Biochemist: The target is a restriction endonuclease type IV Mrr domain-containing protein from Thermoprotei, possibly one domain of it: MTLARVRYLQKQLIKRYGIIGKVASRYLEAGLSVRIRHPTRLGDAHIIVQGNGNRLVVEVYTSPKPLHPRDVQAVAEKAKLLNSKPVIVIYSGGRLKSRVTKEALEEATRLQVKIKRV

The starting binder is a nanobody: DVQLVESGGGLVQAGGSLRLSCAASGFTFSSHDMYWGRQAPGKGREWVSGIDSEDGDTYYASSVKGRFTISRDNAKNTLYLQMNNLKPEDTALYYCATPKDTDVISVRGPAYWGQGTQVTVSS

In silico complex, binder last:
């Protein structure tokens, strides 16, 4: 793999998809493949990540509103539809605790939804 | 069936110029990102330059930036590489390529490519 190709894809993804593309580029750096904004009957999946025997549905949450249990449930349903593991990536400049309700954290544990902050 | 046929290679002295062409067929050329790669004897493939299908933006490996210019003509289904100020280290088989899947993005993903055109730069 050449460094030039990695940098090219990163720049292209950020230009084409913004914050979703920035998040997706981290998976490309890890040697994984991505689909971006893949349509489903439950709405677009922001990022589908595949490799190392795994498939993830990664949803990038950029809203200023706190993440609520319904948001967690929606990602879990979409991931189940796609036979994938659900991940929520919170992208914000705000404080970590103020962006996820206690109830959403409990729901993420129950539904095995991974929450990551960037 | 996807076909990519490169032409325009040859023997040129250092400091010289060449223009490569890549004739494409068997897919919707205008909707595909396109790129040039090269392979020197005894070395792995090197990504050289790419062009975005949506907005026409161009990208270059640092080793060729400022000397090479990628372009496309969607009406003629043709990709070009203008190579100026050629150096002996640019000697390689040059090939054009496009990802097999426009929906899946990966650094090592499968691509269609042509047989290539040889560029030899003498010192």
């Amino acid at each position: 793999m050449t460094l030039a190709r990695v940098r090219y894809l990163q720049k292209q993804l950020i230009k084409r998809y913004g914050i979703i593309g920035k998040v997706a580029s981290r998976y490309l750096e890890a040697g994984l493949s991505v689909r971006i904004r893949h349509p489903t009957r439950l709405g677009d999946a922001h990022i589908i990540v595949q490799g190392n025997g795994n498939r993830l549905v990664v949803e990038v949450y950029t809203s200023p509103k706190p993440l609520h249990p319904r948001d967690v449930q929606a990602v879990a349903e979409k991931a189940k539809l796609l036979n994938s593991k659900p991940v929520i990536v919170i992208y914000s400049g705000g404080r970590l605790k103020s962006r996820v309700t206690k109830e959403a954290l409990e729901e993420a544990t129950r539904l095995q939804v991974k929450i990551k902050r960037v | 069936d996807v076909q990519l046929v490169e032409s325009g290679g040859g023997l040129v002295q250092a400091g010289g110029s060449l223009r490569l062409s890549c004739a494409a067929s068997g897919f919707t050329f205008s909707s595909h990102d396109m790129y040039w790669g090269r392979q020197a004897p005894g070395k792995g493939r090197e990504w050289v330059s790419g062009i975005d299908s949506e907005d026409g933006d161009t990208y270059y490996a640092s080793s060729v930036k400022g000397r090479f210019t990628i372009s496309r003509d969607n009406a003629k289904n043709t990709l070009y590489l203008q190579m100026n100020n050629l150096k002996p280290e640019d000697t390689a088989l040059y090939y054009c390529a496009t990802p097999k899947d426009t929906d899946v993005i990966s650094v090592r993903g499968p691509a269609y490519w042509g047989q290539g055109t040889q560029v030899t730069v003498s010192s």

With residues numbered sequentially along each chain, where do the two meet?

Structural biologist: Structures and binding outcomes here are both computed, not measured. The binder's CDR1, CDR2 and framework W47 face a target helix bearing R5, Y8, Q12, K15 and R16. CDR3 runs along the target strand from S33 to R35 and reaches its hydrophobic L9 and L28.

Biochemist: The first trial is Y35->Q + E54->R, in CDR1 and CDR2. What happens?

Structural biologist: The pair is predicted to improve binding. Glutamine keeps tyrosine's hydrogen bond to target R5 without the ring's packing. Arginine gives up a salt bridge to target R16, but still lies against it despite their like charges, and adds a hydrogen bond to target Y17. That bond may offset the repulsion, though neither substitution is tested alone. Both enter the working design.

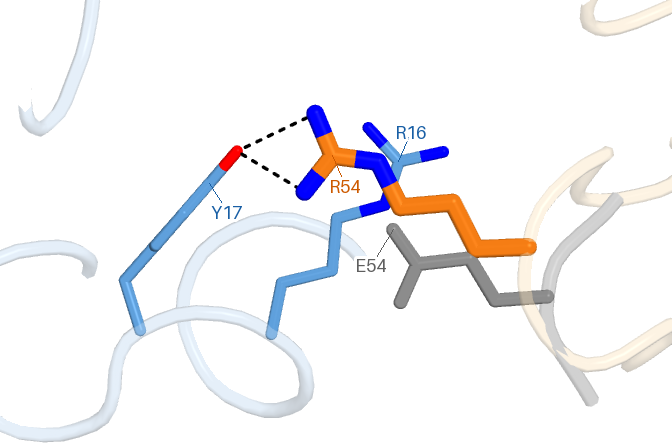
E54->R beside target R16 and Y17, with the old side chain gray, the new one orange and target residues blue. The close-ups each come from a single predicted structure, whose polar contacts are dashed; the text counts only contacts that most of the models share.

Biochemist: What about I51->L + V104->H, in CDR2 and CDR3?

Structural biologist: Predicted binding is greatly impaired, so neither is kept. Either residue at 51 only grazes target Y8. Valine brushes the target strand, whereas histidine presses against its R35, and binder R54 loses its bond to target Y17. The larger ring may shift how the nanobody sits.

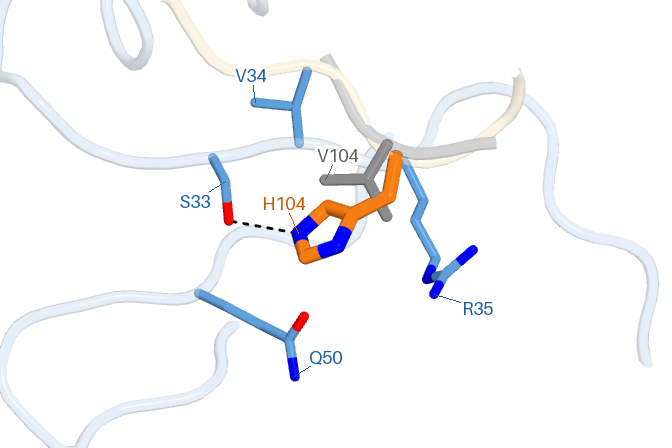
V104->H with target S33, V34, R35 and Q50.

Biochemist: And I105->F + V107->W, both in CDR3?

Structural biologist: They are predicted to destabilize the complex severely. In the working design, I105 nestles among target L9, L13, L28 and V34, while V107 touches target V6, and both make backbone hydrogen bonds. The variant cannot be placed reliably, so its contacts are unknown. Two large rings at once may be hard to fit.

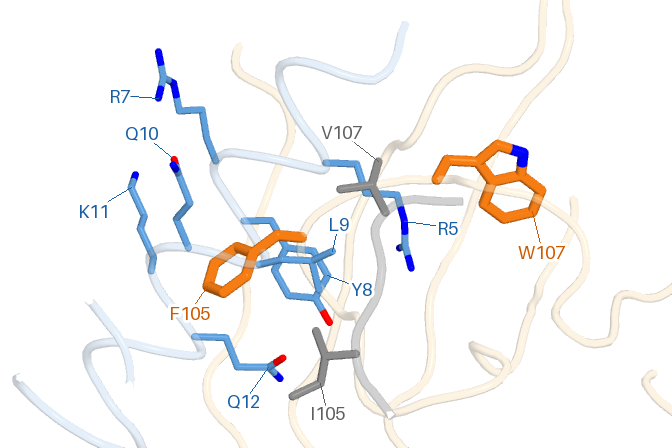
I105->F + V107->W overlaid on the earlier design's pose, near target R5, Y8, L9 and Q12.

Biochemist: How does R54->E + V107->A fare?

Structural biologist: It is predicted to impair binding sharply. Glutamate restores the salt bridge to target R16 at the cost of the bond to Y17. Alanine touches target G31, losing valine's packing with V6 and its backbone bond to R5. It may be too small to anchor the loop.

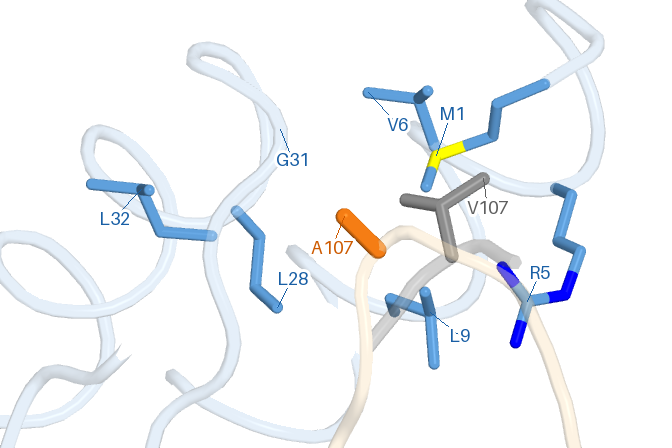
V107->A amid target R5, V6, L28 and G31.

Biochemist: What comes of Y59->Q + V104->L, in CDR2 and CDR3?

Structural biologist: The complex is predicted to be destabilized. Glutamine still meets target Y8, and leucine packs more closely than valine against target S33 and R35. However, the polar contacts rearrange: binder D33 and D52 lose hydrogen bonds to target Q12, and R54 loses its bond to target Y17. New links from binder D52 and D57 apparently fail to compensate.

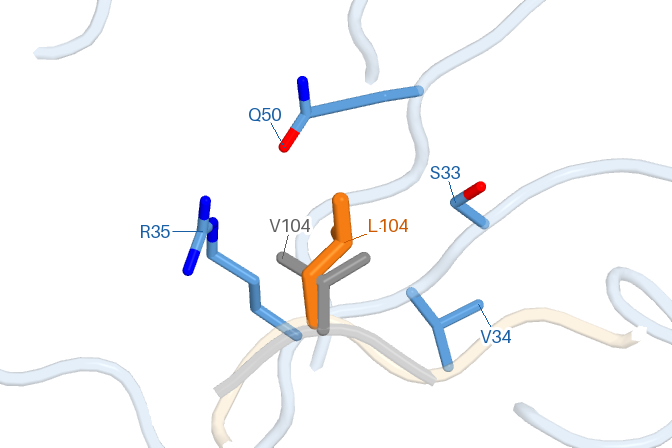
V104->L beside target S33, V34, R35 and Q50.

Biochemist: Within CDR2, what does D52->K + Y59->F do?

Structural biologist: It is predicted to impair binding heavily, and no dependable pose emerges. D52 normally hydrogen-bonds to target Q12 and pairs with target R16, while Y59 rests on target Y8. Lysine plausibly repels this basic helix, although losing tyrosine's hydroxyl could also matter.

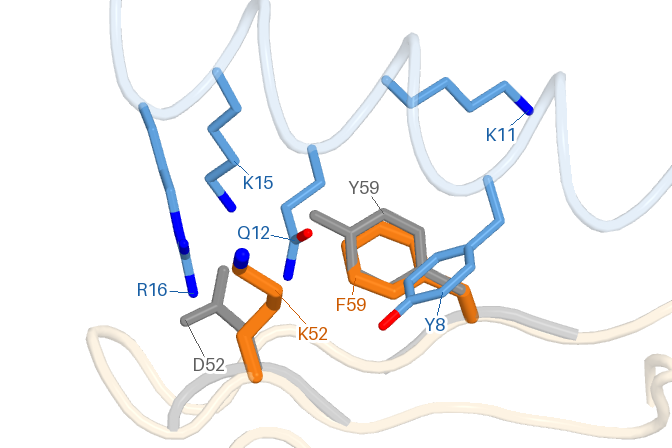
D52->K + Y59->F superimposed on the earlier design's pose, with target Y8, K11, Q12, K15 and R16.

Biochemist: And I51->L + V107->F?

Structural biologist: A large destabilization is predicted. Position 51 still just skims target Y8. Phenylalanine retains valine's contacts with target R5 and V6 and adds packing against L9 and L28, so the contacts do not explain the loss.

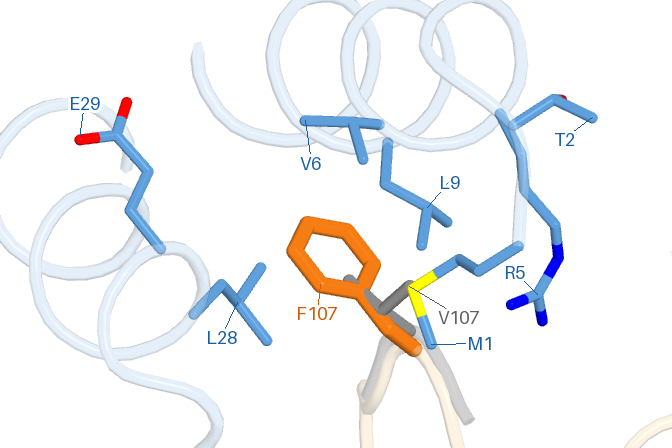
V107->F among target R5, V6, L9 and L28.

Biochemist: What follows from D103->E + I105->Y in CDR3?

Structural biologist: Together they are predicted to stabilize the complex. The longer glutamate keeps the salt bridge to target R35 and now also lies against it. Tyrosine preserves the backbone bond to target V34, trades packing with target L9 and L28 for Y17 and I36, and hydrogen-bonds to R16 and Y17. A ring with a polar tip seems suited to this partly hydrophobic, partly polar patch, though the credit cannot be divided. Both join the working design.

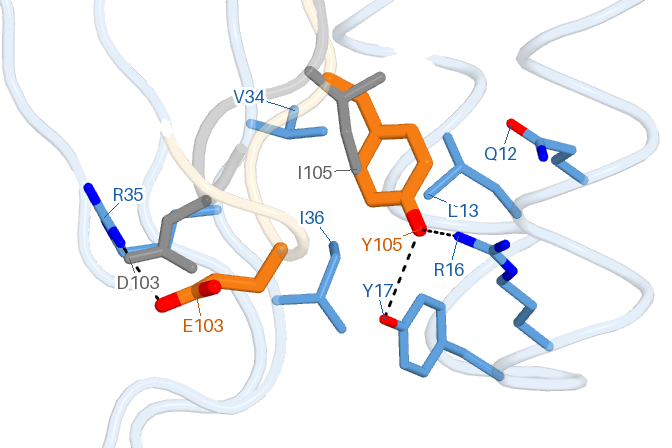
D103->E + I105->Y with target L13, R16, Y17, V34, R35 and I36.

Biochemist: From there, how does R54->W + E103->Y compare?

Structural biologist: Binding is predicted to be impaired. The rings maintain packing against target R16 and R35, respectively, but the hydrogen bond to Y17 and this salt bridge to R35 disappear. Packing alone seems a poor replacement for those polar contacts.

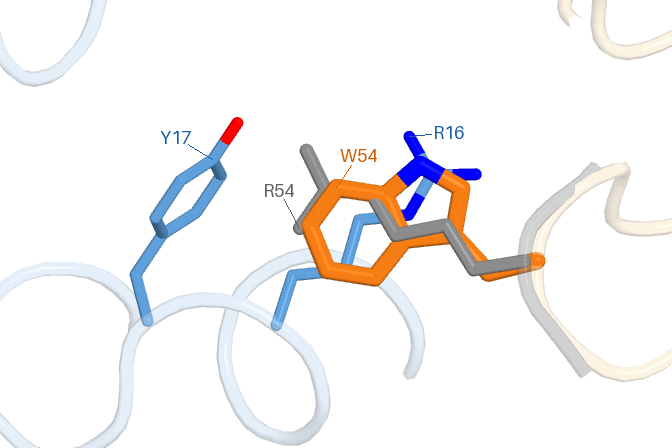
R54->W next to target R16 and Y17.

Biochemist: What about E103->F + Y105->V?

Structural biologist: That pair is predicted to destabilize the complex greatly. Phenylalanine touches target R35 but cannot pair with its charge. Valine holds the backbone bond to target V34 and settles among L9, L13 and L28, without tyrosine's hydrogen bonds to R16 and Y17. Both polar losses probably contribute.

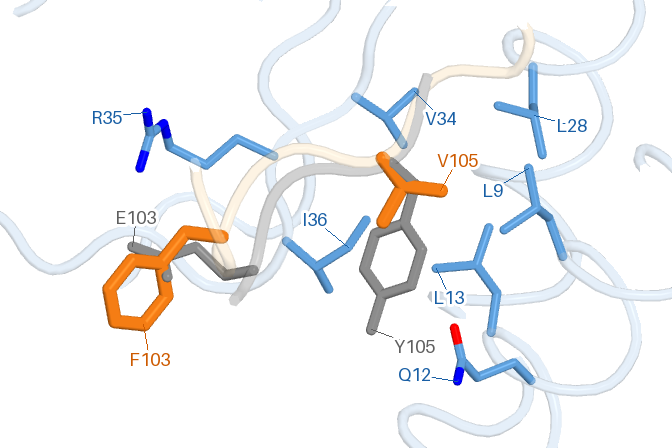
E103->F + Y105->V near target L9, L13, L28, V34 and R35.

Biochemist: And R54->E + E103->G?

Structural biologist: The prediction is impaired binding. Position 54 again swaps its bond to target Y17 for a salt bridge to R16. Glycine gains a backbone hydrogen bond with target I36 but has no side chain to engage R35, and it may also loosen the loop.

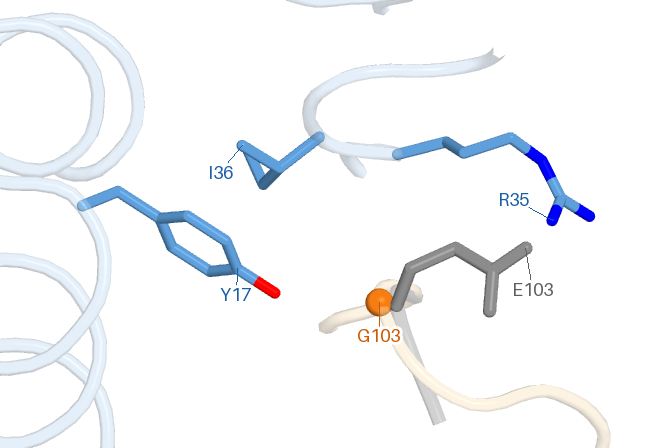
E103->G with target Y17, R35 and I36.

Biochemist: What happens with Y105->W + V107->F?

Structural biologist: They are predicted to impair binding severely. Tryptophan packs broadly but lacks tyrosine's hydrogen bonds to target R16 and Y17. Phenylalanine touches target G31 instead of L28, and binder positions 106 and 107 both lose their backbone bonds to target R5. The combined bulk may displace CDR3.

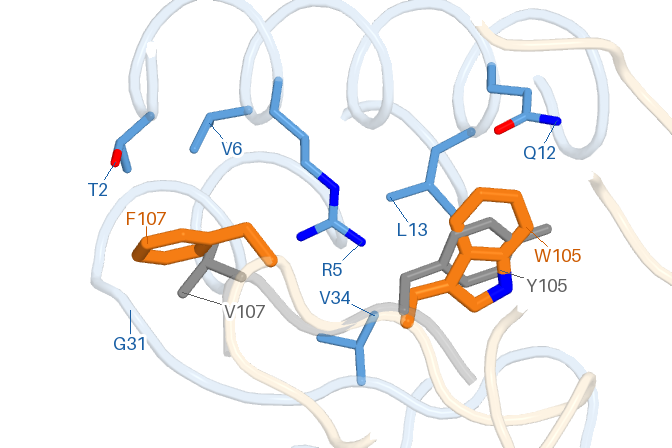
Y105->W + V107->F among target R5, V6, L13, G31 and V34.

Biochemist: And if the pair is I51->L + Y105->W?

Structural biologist: It is predicted to destabilize the complex. Leucine, like isoleucine, hardly reaches target Y8. Tryptophan adds packing with target L9 and Q12 but again forfeits the hydroxyl's bonds, while binder R54 and S106 lose their hydrogen bonds too. The milder loss suggests that F107 adds to the damage in the previous trial.

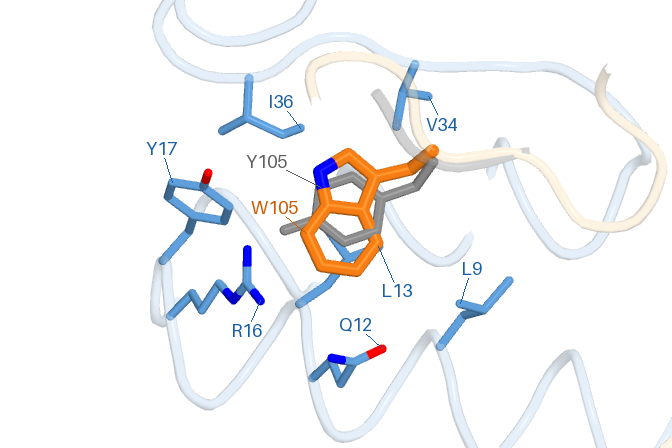
Y105->W beside target L9, Q12, L13, R16, Y17 and V34.

Biochemist: How does D33->I + S106->I, in CDR1 and CDR3, turn out?

Structural biologist: Predicted binding is drastically impaired, and the variant's placement is uncertain. In the working design, D33 bonds to target Q12 and R16, while S106 touches target S33 and makes a backbone bond to target R5. Isoleucine cannot replace aspartate's polar contacts, a likely cost, and extra bulk at 106 may add another.

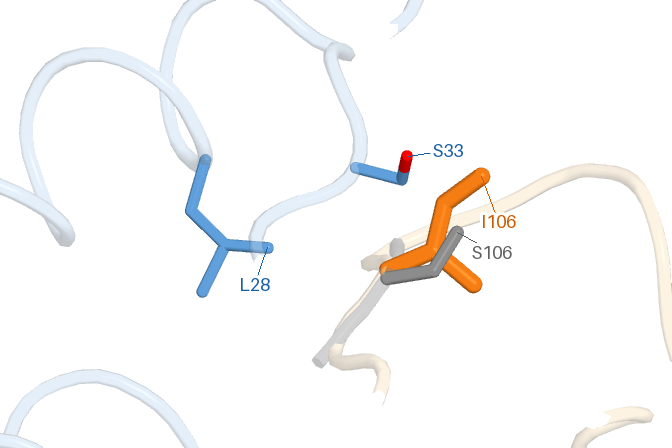
S106->I near target L28 and S33.

Biochemist: What does Y105->I + P110->K in CDR3 do?

Structural biologist: It is predicted to impair binding. Isoleucine returns to target L9 and L28, giving up the hydrogen bonds to R16 and Y17. Binder R54, D101 and S106 also lose polar contacts. Neither residue at 110 steadily touches the target, but removing proline could alter the loop's shape.

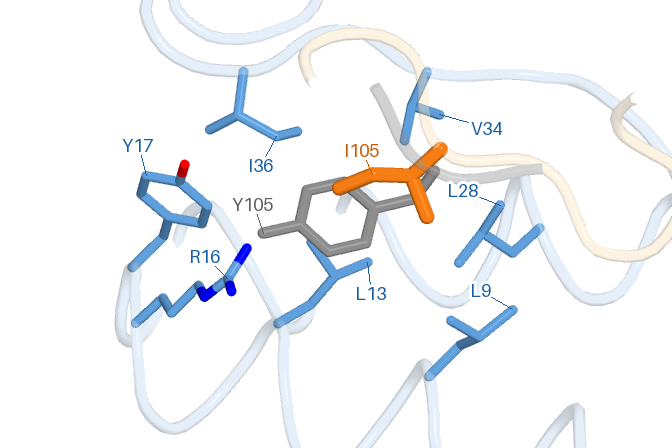
Y105->I with target L9, L13, R16, Y17, L28 and V34.

Biochemist: Which design is best overall?

Structural biologist: The one carrying Y35->Q + E54->R + D103->E + I105->Y, which has a confidently modelled interface and is predicted to bind far better than the start: DVQLVESGGGLVQAGGSLRLSCAASGFTFSSHDMQWGRQAPGKGREWVSGIDSRDGDTYYASSVKGRFTISRDNAKNTLYLQMNNLKPEDTALYYCATPKDTEVYSVRGPAYWGQGTQVTVSS

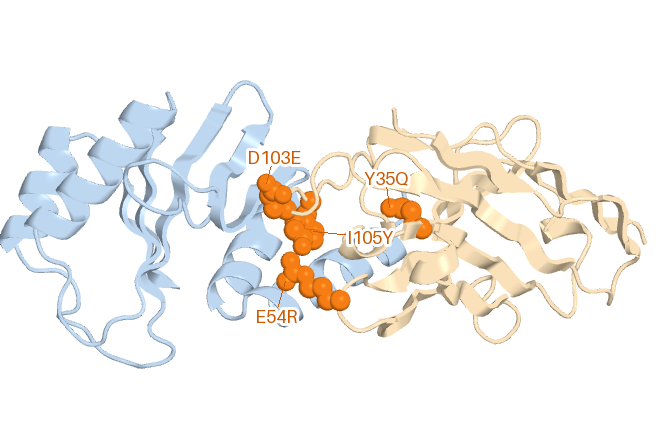
The whole final complex, with the target pale blue, the binder pale orange and side chains that differ from the start as orange spheres.

Biochemist: So what does this target want from a binder?

Structural biologist: The predictions favor acidic side chains facing its basic ones: binder D33, D52, D55 and D57 around target K15 and R16, and binder D101 and E103 at target R35. Position 54 is an exception, where the best design has an arginine reaching target Y17. Binder W47 and Y59 lay aromatic rings against target Y8, and binder Q35 hydrogen-bonds to target R5.

In CDR3, they favor tyrosine at 105, combining packing with hydrogen bonds, followed by compact S106 and V107, whose backbones engage target R5. They disfavor variants that remove the acids at 33, 52 or 103, enlarge V104, replace Y105, or put alanine or an aromatic ring at 107. Because every substitution comes paired with another, these preferences for single positions remain inferences.